# A nanobody against ribosome-binding factor A

An aspartate in a loop of bacterial ribosome-binding factor A, the target, sits amid a cluster of hydrogen bonds from the starting nanobody's CDR2. The structures here are computed, and every effect on binding is a prediction drawn from them, not a measurement.

Target: MSRRSNNGSARQYPRTARLNELLREIIAEEIDHLDDDRLQLLTVTSVVVDGDLRHAQVFYDSLQGEEGDAEILEALGEMRWKLQGAIARQARMKHTPGLSFAPDHGVRSGARIESLLAELPEPGPEPTES

Starting binder: QVQLQESGGGLVQPGGSLRLSCAASGLTISNYIMGWFRQAPGKEREFVAMITKRGSKTDYADSVKGRFTISRDNGKNTVYLQMDSLKPEDTAVYYCAALRLSSSSPYLRANAVSWGQGTQVTVSS

A model of the two together, with the target as the first chain:
């Protein structure tokens, strides 16, 4: 039994795990480019595309925790077509999957900004970068 | 060269107010989430406040909610911290930072692109 894509229309696309990661990167980058204040405190943790490639579930985590979910989900819903457009331009899929969004309860940790910065260097002069 | 320069610190009595400013050069703050942090002697640096790129979302440490207000003026490339009802526990060096959450990471990760030099706030009776 082959685990390779048996869909004759899925020509040059990566394997499912690779497709999931490609979609995650495309969606995360597009959210950053959209520059929507409601979506600046989140990260896209994973994307899971269905076996028929018609739908993908997009999981996120945010610094706002559960209190932010309603607004984030509304904003993501408003941006859905733009995110699908980014996928269509970059992923070369036969059809662009529909998107649904959910908080990632598996990694929802209640992280705070200061705990995330514990891994950063101490304050000091920064080198110039262009 | 990227620099964040805090100003406005000083000595104030409990219940007083101060307004900190952080002027940026070498970077355009409208491209960054901006934050204020503080470090008291012998303690680790702690989060105080943050504000999104356009200013519509803010968040605060519980210890300062209702007393401190972060704001930004992207036209002046400056971020502010209004501190009201100051307490001795607010005594610390205050730092501003330009922050970025990693867009390519599957985990929540914050990076400080730049830190200020700090300004001392002392609340003493």
């Amino acid at each position: 039994m082959s685990r390779r894509s048996n869909n004759g229309s899925a020509r040059q696309y990566p394997r499912t795990a690779r497709l999931n990661e490609l979609l995650r990167e495309i969606i995360a980058e597009e959210i950053d480019h959209l520059d929507d204040d409601r979506l600046q405190l989140l990260t896209v943790t994973s994307v899971v595309v269905d076996g028929d490639l018609r739908h993908a579930q997009v999981f996120y985590d945010s610094l706002q925790g559960e209190e932010g979910d309603a607004e984030i989900l509304e904003a993501l819903g408003e941006m859905r077509w733009k995110l699908q457009g980014a996928i269509a331009r970059q992923a070369r899929m036969k059809h662009t999957p529909g998107l649904s969004f959910a908080p990632d309860h598996g990694v929802r940790s209640g992280a705070r900004i200061e705990s995330l910065l514990a891994e950063l260097p101490e304050p000091g002069p920064e080198p110039t970068e262009s | 060269q990227v620099q964040l320069q805090e100003s406005g610190g000083g000595l104030v009595q409990p219940g007083g107010s101060l307004r900190l400013s952080c002027a940026a050069s070498g970077l355009t703050i409208s491209n960054y989430i901006m934050g204020w942090f503080r470090q008291a002697p012998g303690k680790e640096r702690e989060f105080v406040a943050m504000i999104t790129k356009r200013g519509s979302k803010t968040d605060y440490a519980d210890s300062v909610k209702g007393r401190f207000t972060i704001s930004r003026d992207n036209g002046k490339n400056t971020v502010y911290l209004q501190m009201d009802s100051l307490k001795p526990e607010d005594t610390a060096v205050y730092y501003c930072a330009a922050l970025r959450l990693s867009s390519s990471s599957p985990y929540l990760r914050a990076n400080a692109v730049s830190w200020g030099q700090g300004t001392q706030v002392t609340v003493s009776s």

That aspartate is Asp37. Numbering runs sequentially along each chain, not by an antibody scheme. Every swap is in the binder, and each step is made on, and compared with, the best design so far.

## N111L

The predicted grip of the N111L variant on the target neither tightens nor loosens. In CDR3, Asn111 grazes the target's Leu117 and Leu120, while leucine grazes only Leu120. The position seems too peripheral for added hydrophobicity to pay, and the swap is dropped.

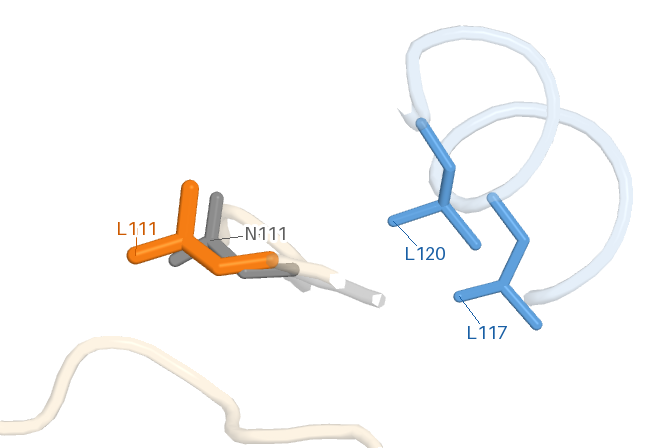
N111L near target Leu117 and Leu120, with the old side chain gray, the new one orange and target residues blue. Throughout, dashed lines are the polar contacts of just the one model drawn; the text counts only contacts that most of the models share.

## L99V/S114T

L99V/S114T makes no appreciable difference to predicted binding. Shortening CDR3's Leu99 removes faint contacts with target Ile113 and Leu117, and Thr114 brushes target Glu126 just as serine does. Neither position holds much of the target, and neither swap is kept.

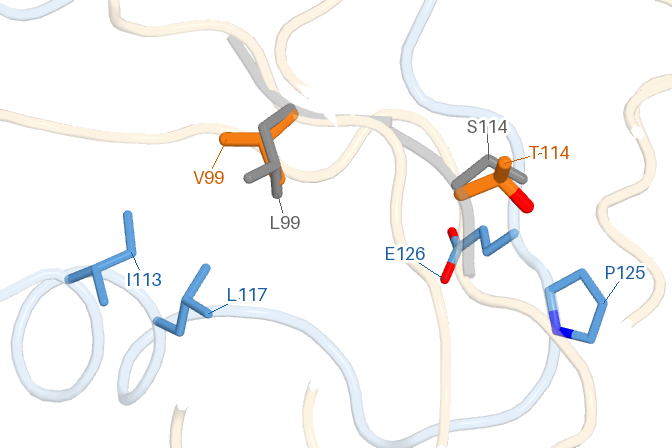
L99V/S114T with target Ile113, Leu117, Pro125 and Glu126.

## S103A/Y107R

S103A/Y107R strengthens the modelled interaction, and both CDR3 swaps carry forward. Ser103 rests against target Asp32, whereas alanine packs on Ala28 and Ile31 and hydrogen-bonds through its backbone to Asp32, Thr43 and Val44. The binder's Ser102 also gains a bond to Asp32.

A methyl group plausibly suits this hydrophobic spot better than a hydroxyl, letting the backbone settle against the target's strand. Arg107, like tyrosine, only skims target Thr43, but its contribution is not isolated.

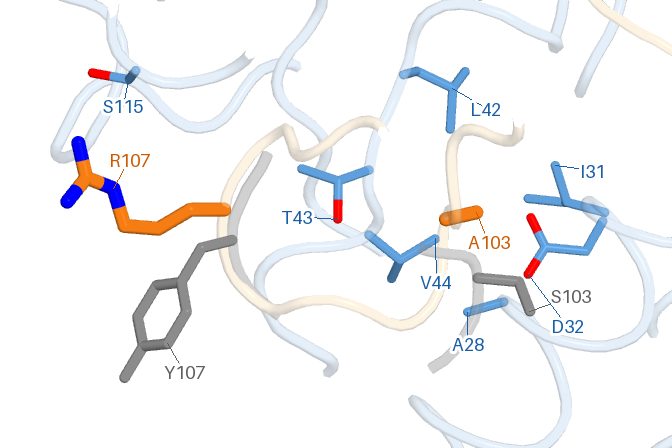
S103A/Y107R with target Ala28, Ile31, Asp32, Thr43 and Val44.

## D59P/R109S

In predicted binding, D59P/R109S roughly matches the best design so far. CDR2's Pro59 packs on target Leu41, where aspartate only grazes Leu63, while CDR3 gives up Arg109's salt bridge to target Glu119. The pose shifts, and binder Ala103 leaves Ala28 and Ile31. Gains and losses may cancel, and the pair is set aside.

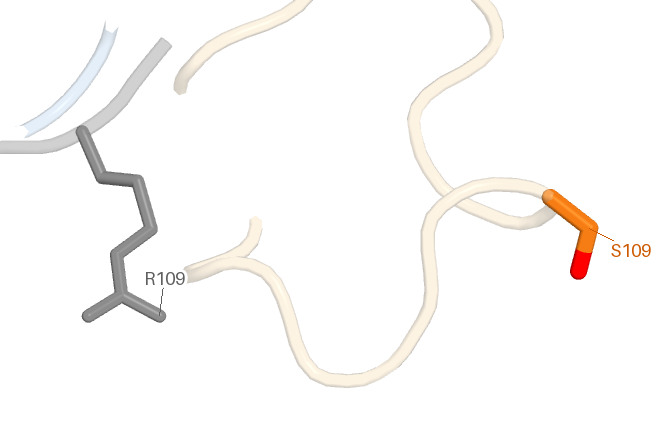
R109S, with the old binder laid onto the new pose and no target residue near enough to draw.

## I33S/G55H

The I33S/G55H complex is predicted to hold far less tightly and is discarded. In CDR1, serine loses most of Ile33's packing on target Gln40. In CDR2, histidine loses Gly55's backbone bond to target Asp37, and neighbouring Lys53 and Ser56 lose theirs too. The loop may need a backbone shape that glycine adopts most easily, though either swap could be responsible.

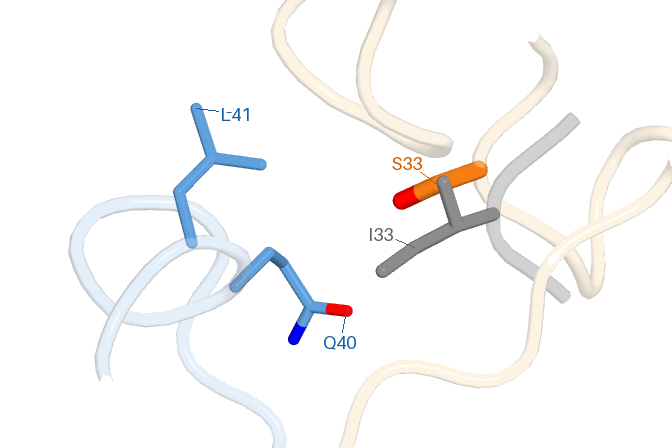
I33S with target Gln40 and Leu41.

## R54K/A103I

Carrying R54K/A103I, the binder is expected to attach less firmly, so neither swap stays. Lysine keeps Arg54's backbone bond and packing at target Asp37 but loses the salt bridge and hydrogen bond to Asp35. Ile103 lies against target Ala28 and Asp32 without alanine's backbone bonds, suggesting that its branched bulk holds CDR3 off the strand.

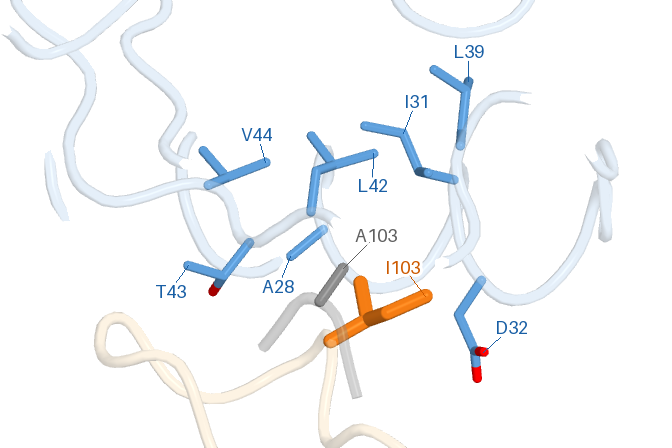
A103I with target Ala28, Ile31, Asp32, Thr43 and Val44.

## A103N/R109W

With A103N/R109W, the modelled grip loosens sharply, and the pair is dropped. Asn103 keeps the bond to target Val44 and bonds to the backbone of Asp32, Leu39 and Leu42. However, its Ile31 packing disappears, as do the bonds from binder Ser102 and Ser105. Trp109 forfeits the Glu119 salt bridge and finds no lasting contact. That bridge also goes in D59P/R109S without net harm, so its loss alone is an unlikely explanation.

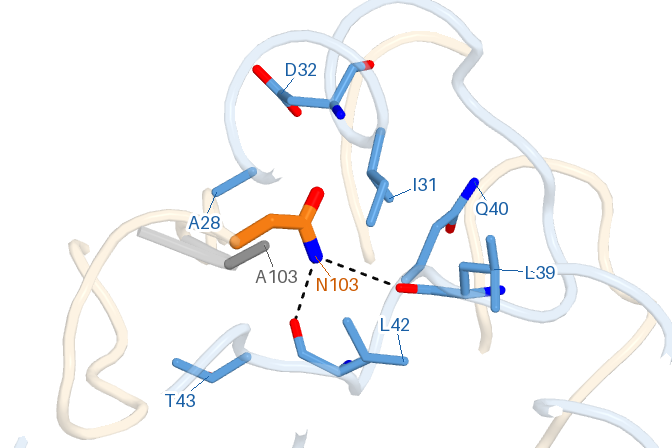
A103N with target Ala28, Ile31, Asp32, Leu39 and Leu42.

## L99P/L108A

L99P/L108A makes predicted binding much worse and is not kept. CDR3's Leu108 packs on target Leu42, Thr43, Ser62 and Leu63, and alanine reaches none of them. Binder Ala103 and Ser105 also lose their backbone bonds to Thr43. Removing a hydrophobic anchor is a likely cause, but Pro99, which only brushes target Leu120, may distort the loop as well.

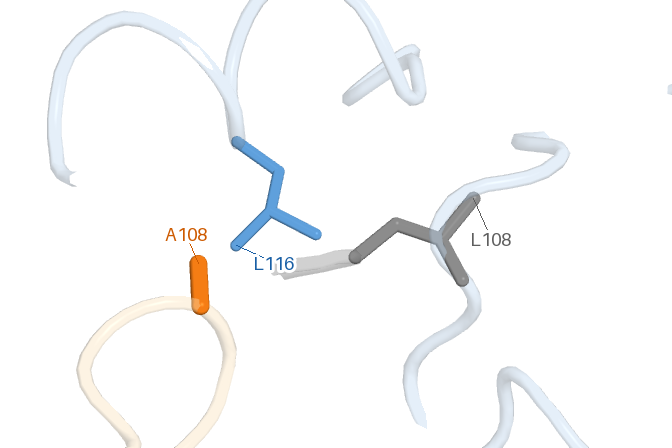
L108A near target Leu116, with the old binder laid onto the new pose.

## G55R/A103G

G55R/A103G greatly weakens the computed interaction and is discarded. Arg55 loses glycine's backbone bond to target Asp37, despite bringing a complementary charge. Gly103 gives up alanine's packing on target Ala28 and Ile31 along with its backbone bonds. Smaller is apparently not enough at 103, although the two losses cannot be separated.

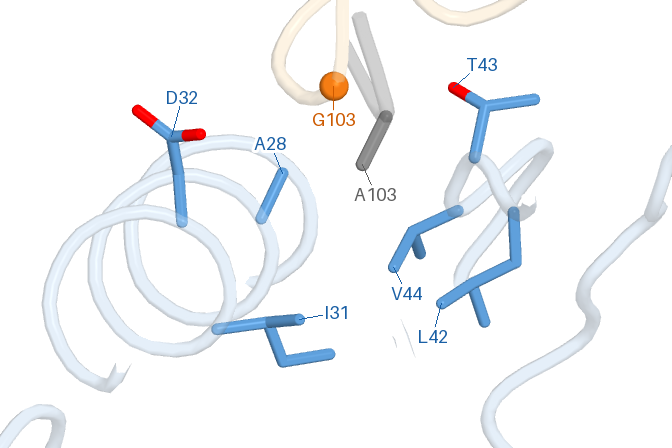
A103G with target Ala28, Ile31, Asp32, Thr43 and Val44.

## L101I

L101I outperforms the best design so far in predicted binding and carries forward. Both side chains pack from CDR3 onto target Leu41 and Leu63, so the contacts do not explain the gain. Isoleucine's branching near the backbone may steady the loop or refine the fit.

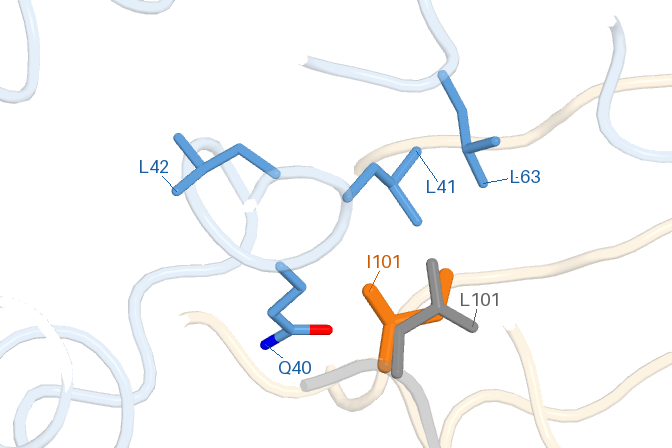
L101I with target Gln40, Leu41, Leu42 and Leu63.

## K57V/A110L

The K57V/A110L complex is predicted to hold more tightly, and both swaps are kept. CDR2's Val57 trades lysine's salt bridge to target Glu71 for light contacts that include Arg38 and Leu41. CDR3's Leu110 trades alanine's packing on target Leu117 for glancing contact with Leu63 and Ile113. Binder Ile33 gains packing on Leu41. These changes do not clearly account for the result, but the salt bridge appears dispensable.

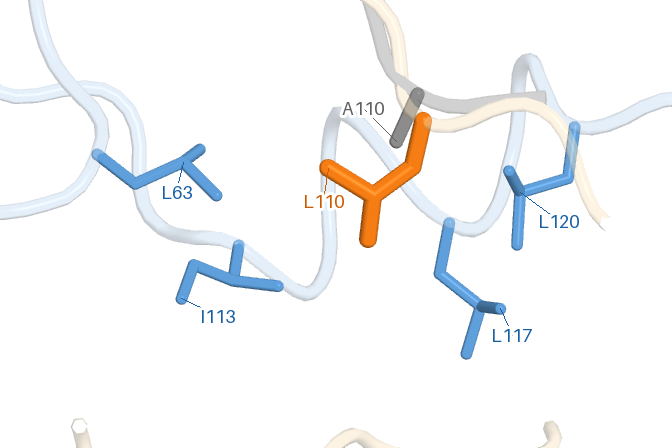
A110L with target Leu63, Ile113, Leu117 and Leu120.

## G55S/S56G

Carrying G55S/S56G, the binder is expected to attach far less firmly, and the pair is dropped. Both positions lose their backbone bonds to target Asp37, and Ser56's side-chain bond goes with its hydroxyl. Binder Lys53 and Arg54 also lose bonds to the target loop. Moving the glycine along by one position seems to disrupt the cradle around Asp37.

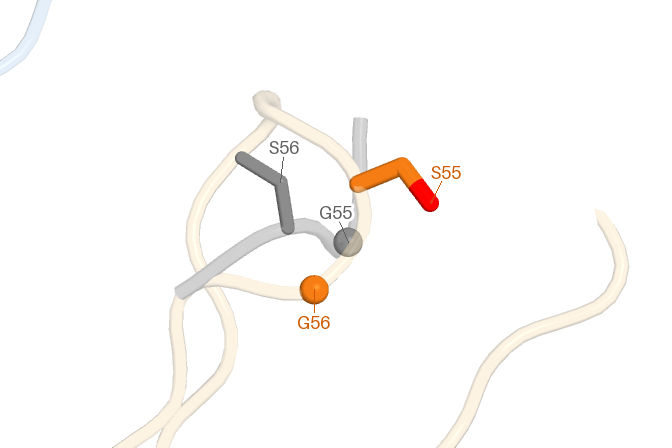
G55S/S56G, with the old binder laid onto the new pose and no target residue near enough to draw.

## T52N/S105L

The predicted grip of the T52N/S105L variant is far looser, so it is set aside. CDR2's Thr52 hydrogen-bonds to target Asp37 and packs on Asp37, Gln40 and Leu41, whereas asparagine makes only a bond to Asp37's backbone. CDR3's Leu105 keeps serine's backbone bond to target Thr43. The visible damage therefore centres on position 52, without clearing Leu105.

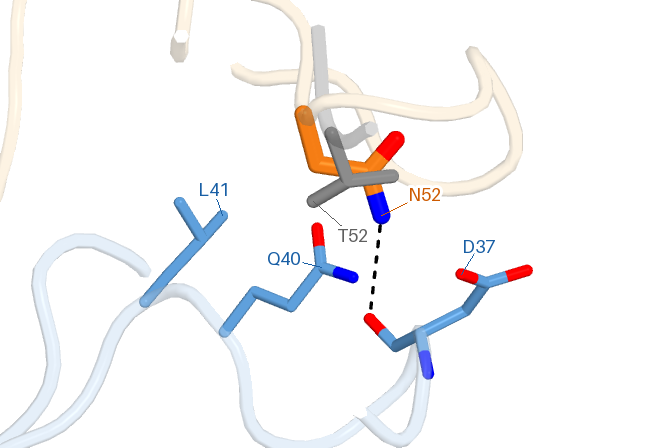
T52N with target Asp37, Gln40 and Leu41.

## S104T/L110P

S104T/L110P improves predicted binding, and both CDR3 swaps carry forward. Thr104 keeps serine's backbone bond to target Arg24 and adds packing on Ala28 and Glu29, presumably through its extra methyl. Pro110 turns leucine's glancing contacts into packing on target Ile113, Leu116 and Leu117, suggesting that a compact ring suits this hydrophobic helix face. Binder Lys65 also gains a salt bridge to target Glu67.

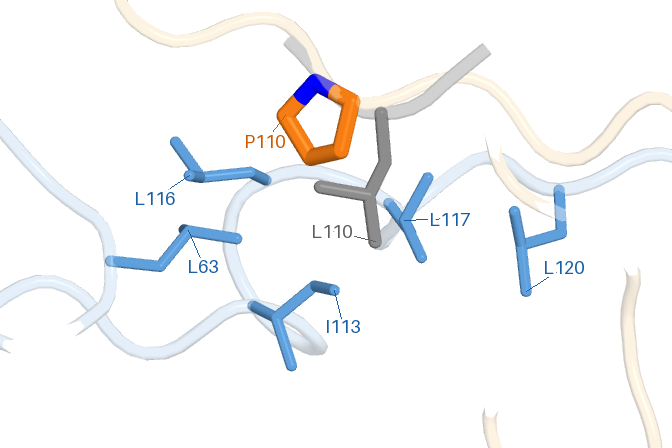
L110P with target Leu63, Ile113, Leu116, Leu117 and Leu120.

## L99P/P106A

L99P/P106A severely weakens the modelled interaction and is not kept. Leu99 only grazes target Ile113, and Pro106 only grazes Arg24 and Thr43 to Thr45. After the swaps even less contact remains, the pose shifts, and binder Ala103 loses its bond to Thr43. Such light contacts explain little, so moving prolines may instead reshape CDR3.

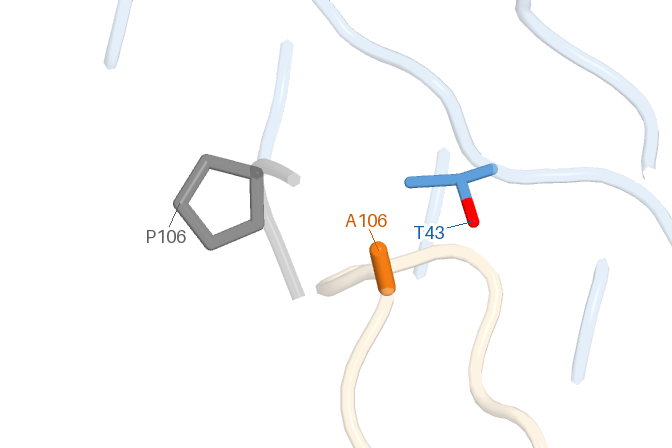
P106A near target Thr43, with the old binder laid onto the new pose.

## T52S/A103S

T52S/A103S falls far below the best design so far in predicted binding and is discarded. Ser52 keeps the hydrogen bond to target Asp37 but loses threonine's packing. Ser103 bonds to target Asp32 while giving up Ala28, Ile31 and alanine's backbone bonds. At both positions, hydrogen bonding seems a poor substitute for nonpolar fit.

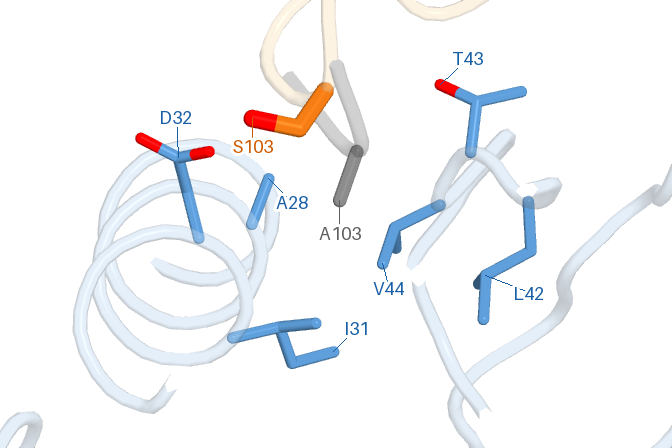
A103S with target Ala28, Ile31, Asp32, Thr43 and Val44.

## What this target wants

The best design overall combines K57V/L101I/S103A/S104T/Y107R/A110P. It is predicted to bind far better than the start, with a confidently modelled interface.

Final binder: QVQLQESGGGLVQPGGSLRLSCAASGLTISNYIMGWFRQAPGKEREFVAMITKRGSVTDYADSVKGRFTISRDNGKNTVYLQMDSLKPEDTAVYYCAALRISATSPRLRPNAVSWGQGTQVTVSS

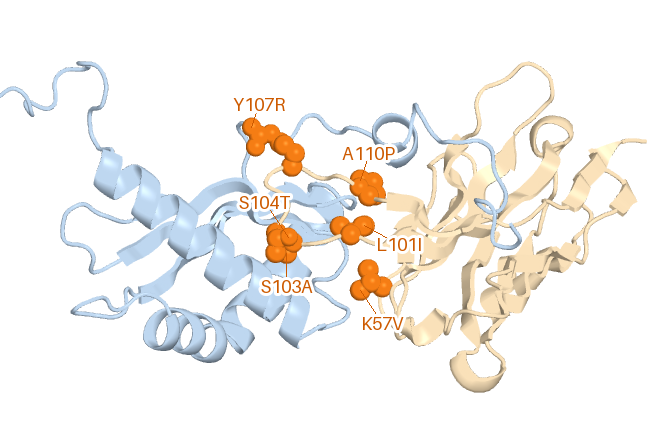
The whole final complex, with the target pale blue, the binder pale orange and side chains that differ from the start as orange spheres.

At the target's acidic loop, the predictions favor a CDR2 with Thr52, Gly55 and Ser56 cradling Asp37, and basic Lys53 and Arg54 meeting Asp35. Binder Ile33 packs alongside on Gln40 and Leu41.

In CDR3 they favor a small nonpolar side chain at 103, where alanine fits against target Ala28 and Ile31 while the backbone bonds to Thr43 and Val44. Thr104 adds packing beside it. Hydrophobic Ile101 and Leu108 cover the target's Leu41, Leu42 and Leu63, while Pro110 joins framework Phe37 and Phe47 on the helix bearing Ile113.

The predictions argue against replacing Gly55 or Thr52, making 103 bulky, polar or glycine, trimming Leu108, or putting proline at 99. Each warning rests on paired swaps, and only L101I is shown to help on its own. The salt bridges to target Glu71 and Glu119 appear less important than close packing and intact backbone hydrogen bonds.